# Changing a nanobody against a Methanoplanus glutaredoxin

Target, glutaredoxin from Methanoplanus: MGENLNIVVYTLEICPNCEILKTFIKANGFEYSELDLSDPVNMTELRLNNVFVREAPVLQVGDTFLTSSEIFKEGSVNADTVLPLIKGD

Starting nanobody (VHH): DVQLVESGGGLVQAGGSLRLSCAASGFDIRNSNMYWGRQAPGKGREWVSGILVVFDIIAYASSVKGRFTISRDNAKNTLYLQMNNLKPEDTALYYCVKKEFPSSSSGYTRNKIYYWGQGTQVTVSS

In silico complex, binder last:
């Protein structure tokens, strides 16, 4: 697969913000892997990394995790936070 | 056997309310990811609301948020959807859905299984 395993998006079926984030990542020329947030295996991994999830999406780039409140500002992707992370800055 | 039996649908005028019920058997809803879905005539299925036990997450489609409330009664093993301020565009066959990840699957894209009930019809007159 051509997926970038460094960028992972944790999603749910009912998640308008998931679609916004995925569109943002693709529009900036990056690929991502998608994991189901409702899967107990994935939530266990998030808890082991001290990520406490209240809503989808969660963004992981390498060892860095962002929750929805960190990803979004006023209904859109906070590019000042997200773009440096996905670019590897 | 997983069984999901929906009830509570009917004909209601716009602005009205209905409460849908889903009697579950063959599993404990306390330990399951549960959803309501719907399908309007001539259209594809869409997700309406979900309640995710393990993660303490409740989700709503943007079109129903603030009007619909998902809940459950663990003693009755029953899932509910309270629908207020109903609109003609809410007219659909409403399904109770259980989401499951089989223990035999692994990897990034784990297999998932959806169990769908037969549905209960909601018709909102204009």
């Amino acid at each position: 697969m051509g997926e970038n395993l460094n960028i992972v998006v944790y999603t749910l079926e009912i998640c308008p913000n998931c679609e916004i984030l995925k569109t943002f990542i693709k529009a900036n020329g990056f690929e991502y892997s998608e994991l189901d947030l409702s899967d107990p295996v994935n939530m266990t991994e998030l808890r082991l990394n001290n990520v406490f999830v209240r809503e989808a999406p969660v963004l992981q780039v390498g060892d860095t995790f962002l929750t929805s409140s960190e990803i979004f500002k006023e209904g859109s992707v906070n590019a000042d936070t997200v773009l440096p992370l996905i670019k590897g800055d | 056997d997983v069984q999901l039996v929906e009830s509570g649908g009917g004909l209601v005028q716009a602005g009205g309310s209905l409460r849908l019920s889903c009697a579950a058997s063959g599993f404990d809803i306390r330990n399951s990811n549960m959803y309501w879905g719907r399908q309007a005539p001539g259209k594809g299925r869409e997700w309406v609301s979900g309640i995710l036990v393990v993660f303490d997450i409740i989700a709503y489609a943007s079109s129903v948020k603030g009007r619909f409330t998902i809940s459950r009664d663990n003693a009755k093993n029953t899932l509910y959807l309270q629908m207020n301020n109903l609109k003609p565009e809410d007219t659909a066959l409403y399904y109770c859905v259980k989401k499951e990840f089989p223990s035999s699957s692994s990897g990034y894209t784990r297999n998932k299984i959806y169990y769908w009930g037969q549905g209960t019809q909601v018709t909102v007159s204009s």

The site on the target was mostly loop: L12 to C15, L37 to D39 and V53 to E55, with D36 on a strand and P40 and M43 in a helix. Residues are numbered sequentially along each chain, without an antibody numbering scheme.

All structures and effects on binding below were computed, not measured. Each mutant was compared with the template, the best design up to that point, beginning with the starting nanobody.

## 1. I57V+Y114H

Computed binding went down sharply. In the template, I57 in CDR2 lay against target R54, while Y114 in CDR3 touched and hydrogen-bonded to target E13. The mutant had no reliable pose. Both side chains had become shorter, and their effects could not be separated here.

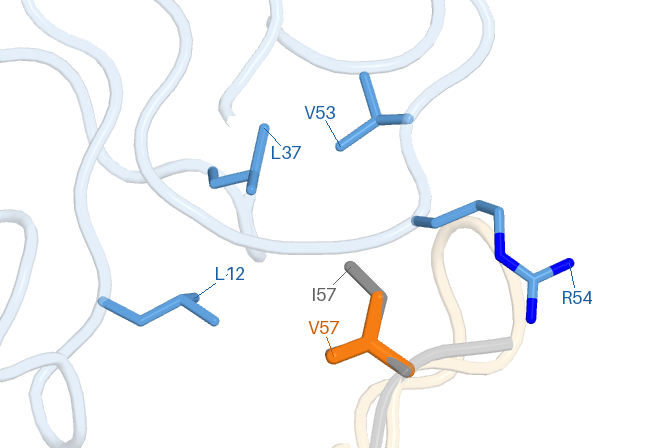
I57V overlaid on the template's pose near target L12, L37, V53 and R54, with the old side chain gray, the new one orange and target residues blue. Here and below, any dashes link polar atoms that lie close in one sampled model; the text goes by what most predictions agree on, which may be fewer bonds.

## 2. Y35N+K99Y

This mutant ranked far lower and could not be placed with confidence. Y35 in CDR1 had hydrogen-bonded to target E13 and packed against E13 and I14. K99 in CDR3 had formed salt bridges with target E13 and D36 and a hydrogen bond to S38. Losing an aromatic ring and a positive charge around E13 was a plausible cause, though either change might have sufficed.

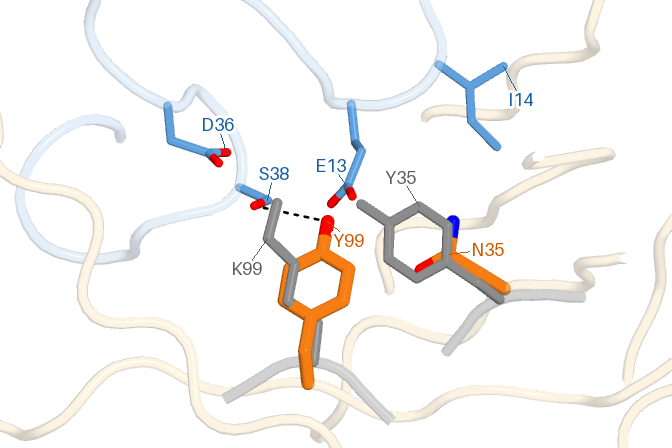
K99Y and Y35N with target E13, I14, D36 and S38.

## 3. N33L+A59R

The pair was predicted to be very harmful. N33 in CDR1 had hydrogen-bonded to the backbone of target S38, which a leucine side chain cannot do. A59 in CDR2 had rested on target I14, where a long, charged arginine might fit poorly. No dependable pose emerged to test either idea.

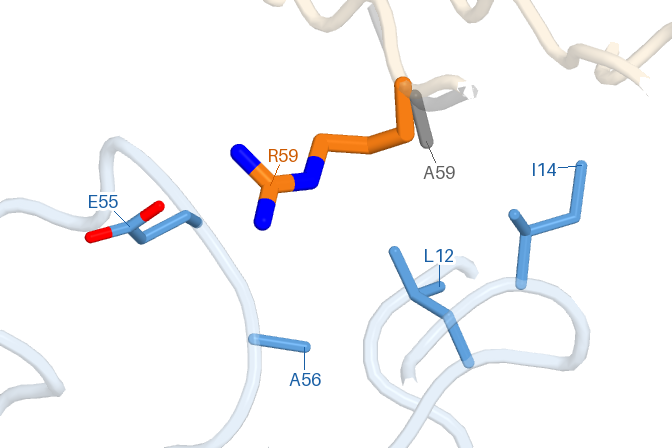
A59R overlaid on the template's pose beside target L12, I14, E55 and A56.

## 4. I57V

On its own, this change was predicted to be harmless, ranking about level with the template, which was retained. Valine kept isoleucine's contact with target R54 and also touched V53. That tolerance suggested that mutant 1 had suffered from Y114H, alone or in combination.

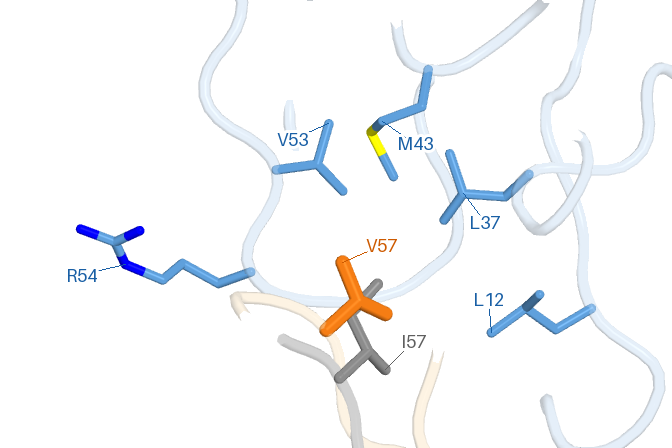
I57V among target L12, L37, M43, V53 and R54.

## 5. F55N+R110M

These changes were expected to hurt badly, and the binding pose became uncertain. F55 in CDR2 had packed against target M43, a nonpolar contact for which asparagine is poorly suited. R110 in CDR3 had formed a salt bridge with target D39, which neutral methionine cannot make. Neither loss was isolated.

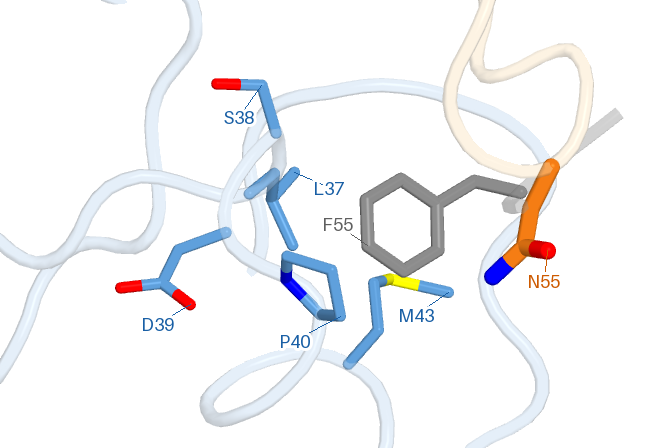
F55N near target L37, S38, D39, P40 and M43.

## 6. F101M

The mutant ranked worse. The ring of F101 in CDR3 had covered target D36, S38 and D39, whereas methionine made no lasting contact. Binder K112 also went from a salt bridge with target D36 to simple packing against it. A flat, rigid ring seemed to suit this surface better than a flexible chain, and may have helped position the lysine.

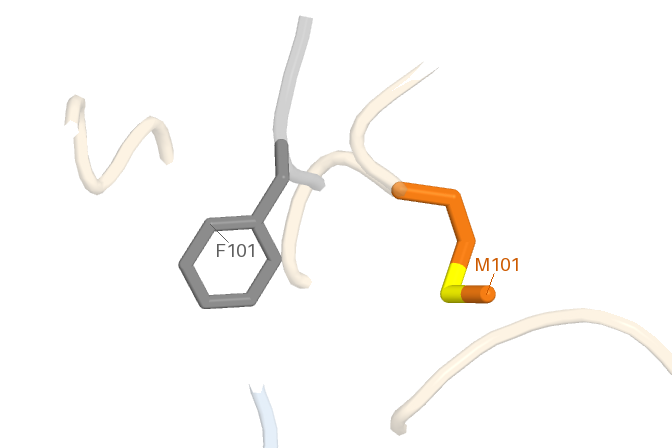
F101M with the template overlaid on the new pose, and no target residue near enough to draw.

## 7. F55R+K99N

Computed binding fell steeply, with no trustworthy pose. Arginine put a charge where F55 had met target M43, and asparagine removed the charge with which K99 had paired with target E13 and D36. Both positions had now featured in other heavy losses, but always alongside a second change.

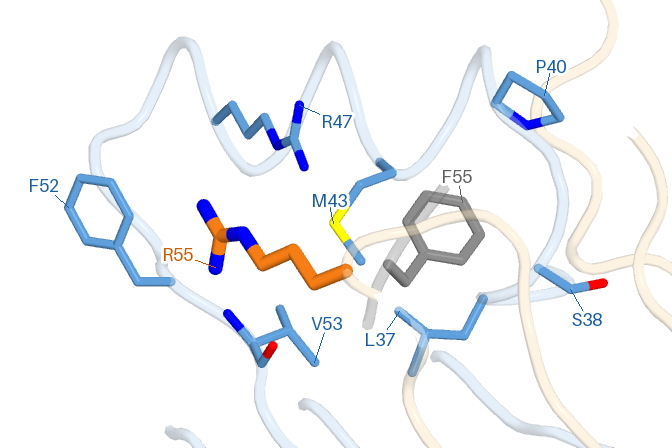
F55R overlaid on the template's pose near target L37, P40, M43, R47 and V53.

## 8. Y114K

This single change was predicted to be severely harmful and left the nanobody without a convincing pose. Y114 had given target E13 both a hydrogen bond and a ring to lie against. Lysine could in principle pair with glutamate, so the result suggested that tyrosine's shape and hydroxyl placement mattered more than an opposite charge. That reading also fitted mutant 1.

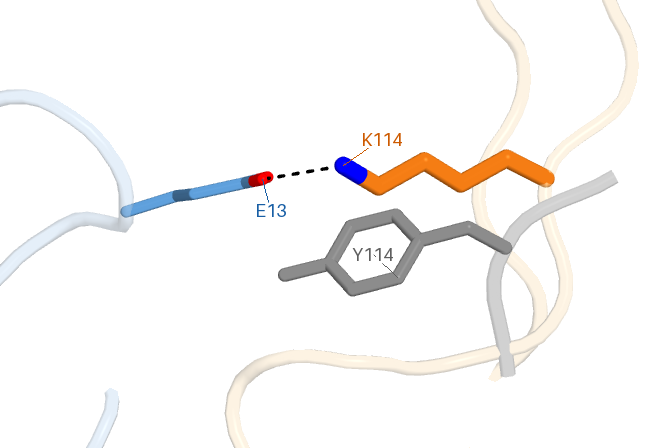
Y114K beside target E13.

## 9. Y35N+F55N

The mutant ranked far below the template, and its placement was unreliable. Small amides replaced the rings that had met target E13 and I14 (binder Y35) and target M43 (binder F55). Lost packing was a likely explanation, although the share of each position remained unknown.

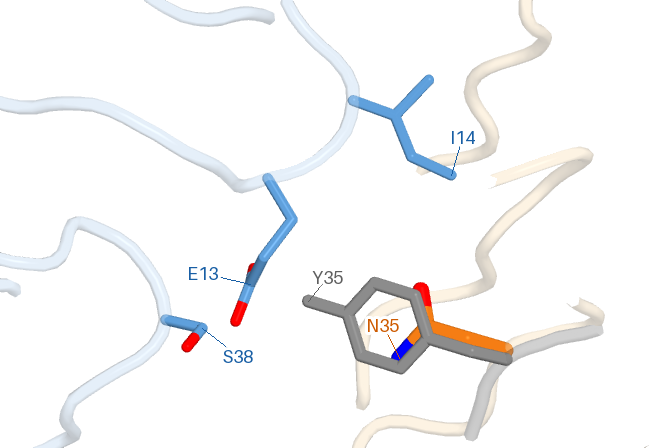
Y35N overlaid on the template's pose with target E13, I14 and S38.

## 10. I57Y

Computed binding went up, and this mutant became the template. Where isoleucine had touched target R54, tyrosine packed against target L12 and hydrogen-bonded to the backbone of I14. Elsewhere, binder F55 picked up the contact with target R54, binder K112 gained a salt bridge with target E13, and binder Y108 lost contact with target S33.

Valine at this position had made little difference. Tyrosine probably helped because it was long enough to reach the L12 loop and carried a hydroxyl that could bond to the main chain.

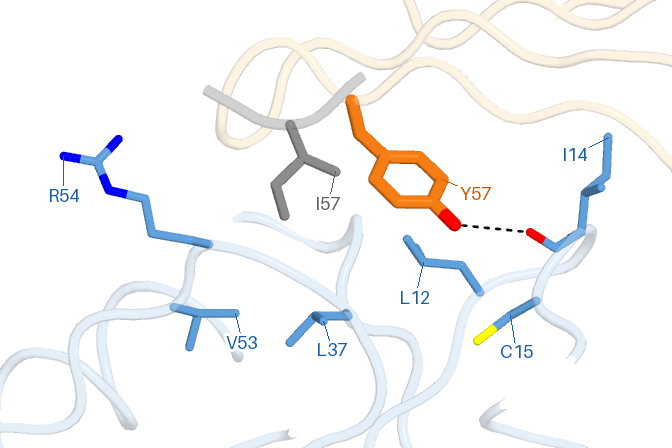
I57Y with target L12, I14, C15, L37, V53 and R54.

## 11. L52K

The change was expected to hurt greatly. L52 in CDR2 had lain against target L12, and with lysine there no credible pose was found. The likely cost was placing a charge, which needs water or a polar partner, into a leucine-to-leucine contact.

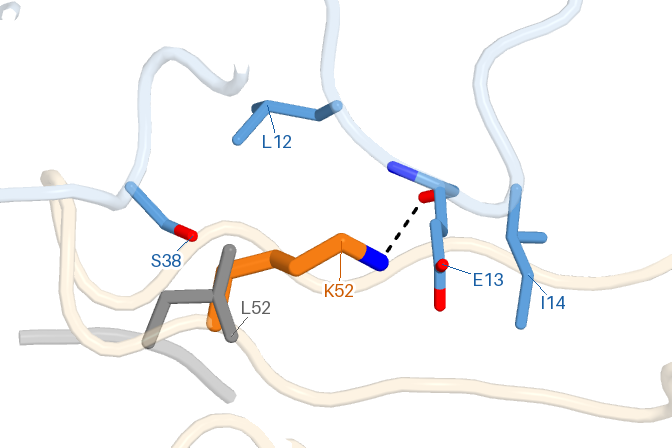
L52K facing target L12, E13, I14 and S38.

## 12. F101L+Y114N

This pair ranked much worse and gave no well-defined complex. F101 had covered target D36, S38 and D39, and Y114 had hydrogen-bonded to target E13. Leucine kept the nonpolar character and asparagine the ability to hydrogen-bond, but neither kept the ring or its reach. The loss agreed with the earlier single changes at both positions.

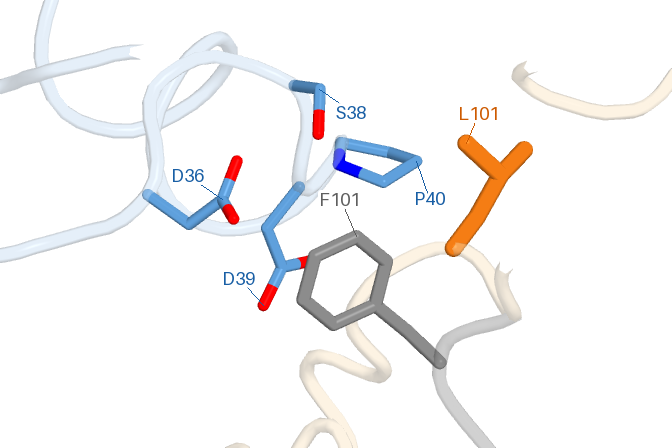
F101L overlaid on the template's pose beside target D36, S38, D39 and P40.

## 13. S103V+R110S

Together these CDR3 changes were predicted to be helpful, and both passed into the template. Position 103 had no persistent target contact as serine or valine. R110 had touched target D39 and V41 and formed a salt bridge with D39, and serine gave all of that up. Binder Y114 regained packing against target E13.

The contacts did not readily explain the gain, and neither change could be credited alone. The D39 salt bridge was dispensable here, which cast more suspicion on F55N in mutant 5.

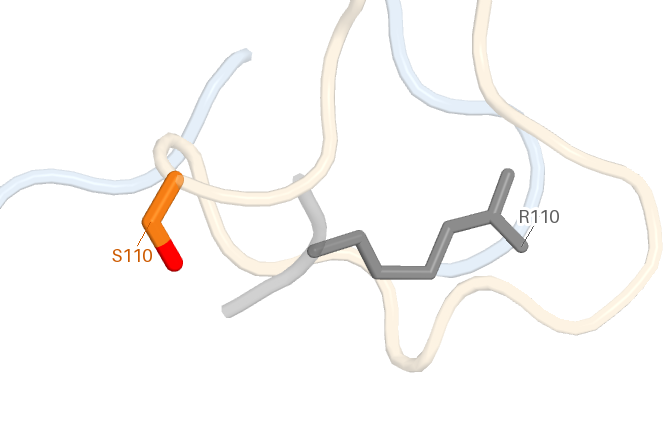
R110S with the template overlaid on the new pose, and no target residue within drawing range.

## 14. F101K+T109K

Computed binding dropped a long way. F101 had covered target D36, S38 and D39, and T109 in CDR3 had hydrogen-bonded to the backbone of target E34. Neither lysine held a stable contact, and binder K112 lost its salt bridges with target E13 and D36. Extra positive charge did not compensate, even beside acidic residues. As in mutant 6, removing the F101 ring coincided with disruption at K112, though T109K may have contributed.

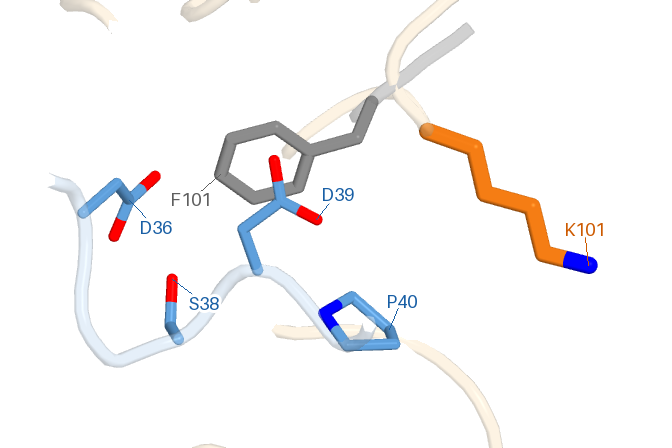
F101K near target D36, S38, D39 and P40.

## 15. L52K

Repeated on the updated template, this change again ranked far lower. L52 had still been packed against target L12, and the lysine mutant again lacked a reliable pose. The intervening CDR3 changes had apparently made this nonpolar spot no more tolerant of lysine.

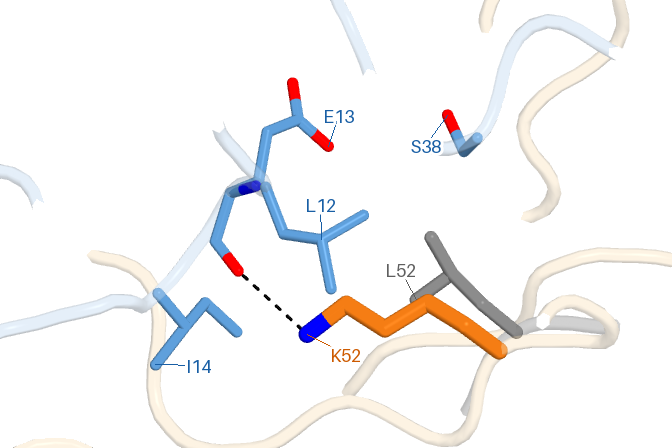
L52K alongside target L12, E13, I14 and S38.

## 16. K99E+G107H

The combination was predicted to do great harm, and the pose could not be established. K99E put a negative charge where lysine had paired with target E13 and D36, so repulsion was likely. G107 in CDR3 had made a backbone hydrogen bond to target N42, and histidine may have crowded or reshaped that stretch. The effects could not be separated.

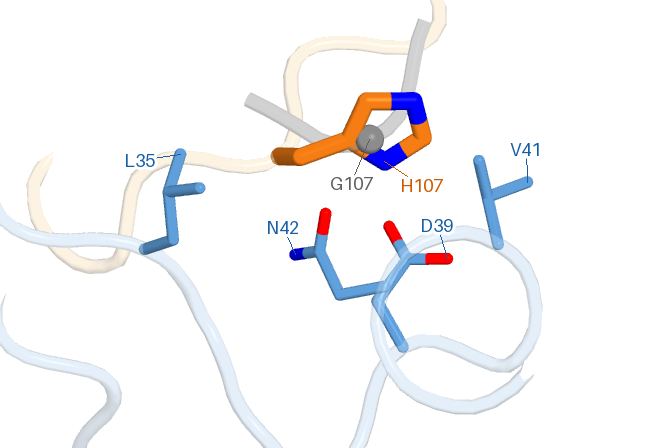
G107H near target L35, D39, V41 and N42.

## 17. V54I+Y108G

The mutant ranked higher and became the template. V54 in CDR2 had touched target S38, while isoleucine also reached target L12 and L37. In CDR3, glycine gave up the contact that Y108 had made with target L35. Fuller packing against the target's leucines was a plausible source of the gain, but glycine could also have relaxed the loop, and neither change was tried alone.

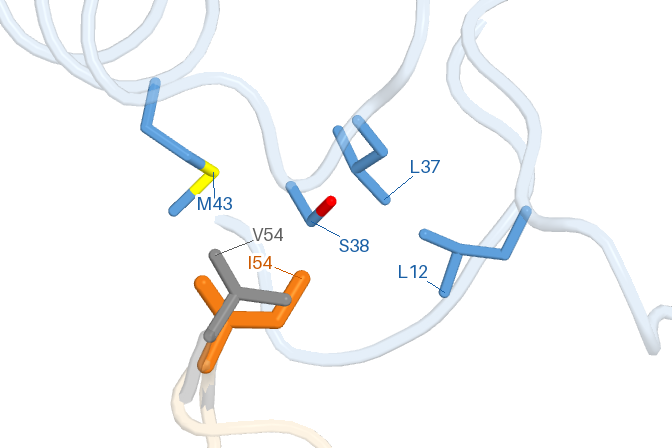
V54I among target L12, L37, S38 and M43.

## The final design

Mutant 17 was the best overall. It carried V54I+I57Y+S103V+Y108G+R110S, ranked far above the starting nanobody, and had a confidently predicted interface.

Final sequence: DVQLVESGGGLVQAGGSLRLSCAASGFDIRNSNMYWGRQAPGKGREWVSGILVIFDYIAYASSVKGRFTISRDNAKNTLYLQMNNLKPEDTALYYCVKKEFPVSSSGGTSNKIYYWGQGTQVTVSS

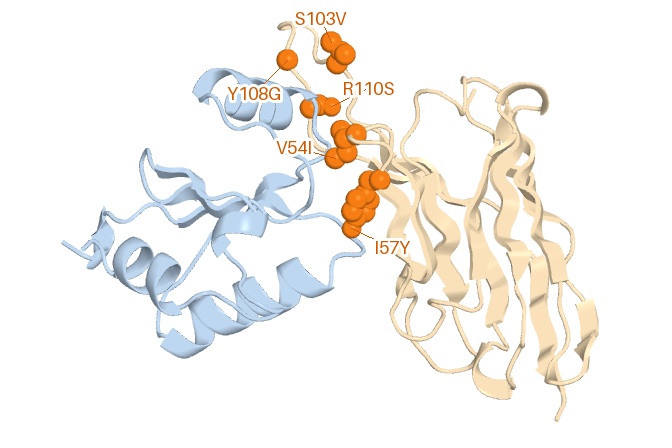
The whole final complex, with the target pale blue, the binder pale orange and side chains that differ from the start as orange spheres.

## What this target wants from a binder

The predictions favored surrounding target E13 with tyrosines and lysines. Binder Y35 and Y114 supplied rings and hydrogen bonds, while K99 and K112 formed salt bridges with target E13 and D36. Nearby, an aromatic F101 covered target D36, S38, D39 and P40. Single changes supported keeping F101 and Y114, whereas the evidence for Y35 and K99 came from paired changes, and K112 was never varied.

On the nonpolar part of the site, the predictions favored hydrophobic side chains. Binder L52 and I54 met target L12, and F55 spread over target L37, M43 and V53 to E55. Binder W47 in the framework and A59 rested on target I14. Position 57 did best as tyrosine, which combined packing on target L12 with a hydrogen bond to the I14 backbone.

The predictions argued against lysine at binder position 52, against giving up the rings at 101 and 114, and, less directly, against replacing Y35, F55 or K99. Adding lysine near the target's acids was no substitute for a fitted ring. The outlying contacts of binder Y108 and R110 could be surrendered, at least alongside their accompanying changes.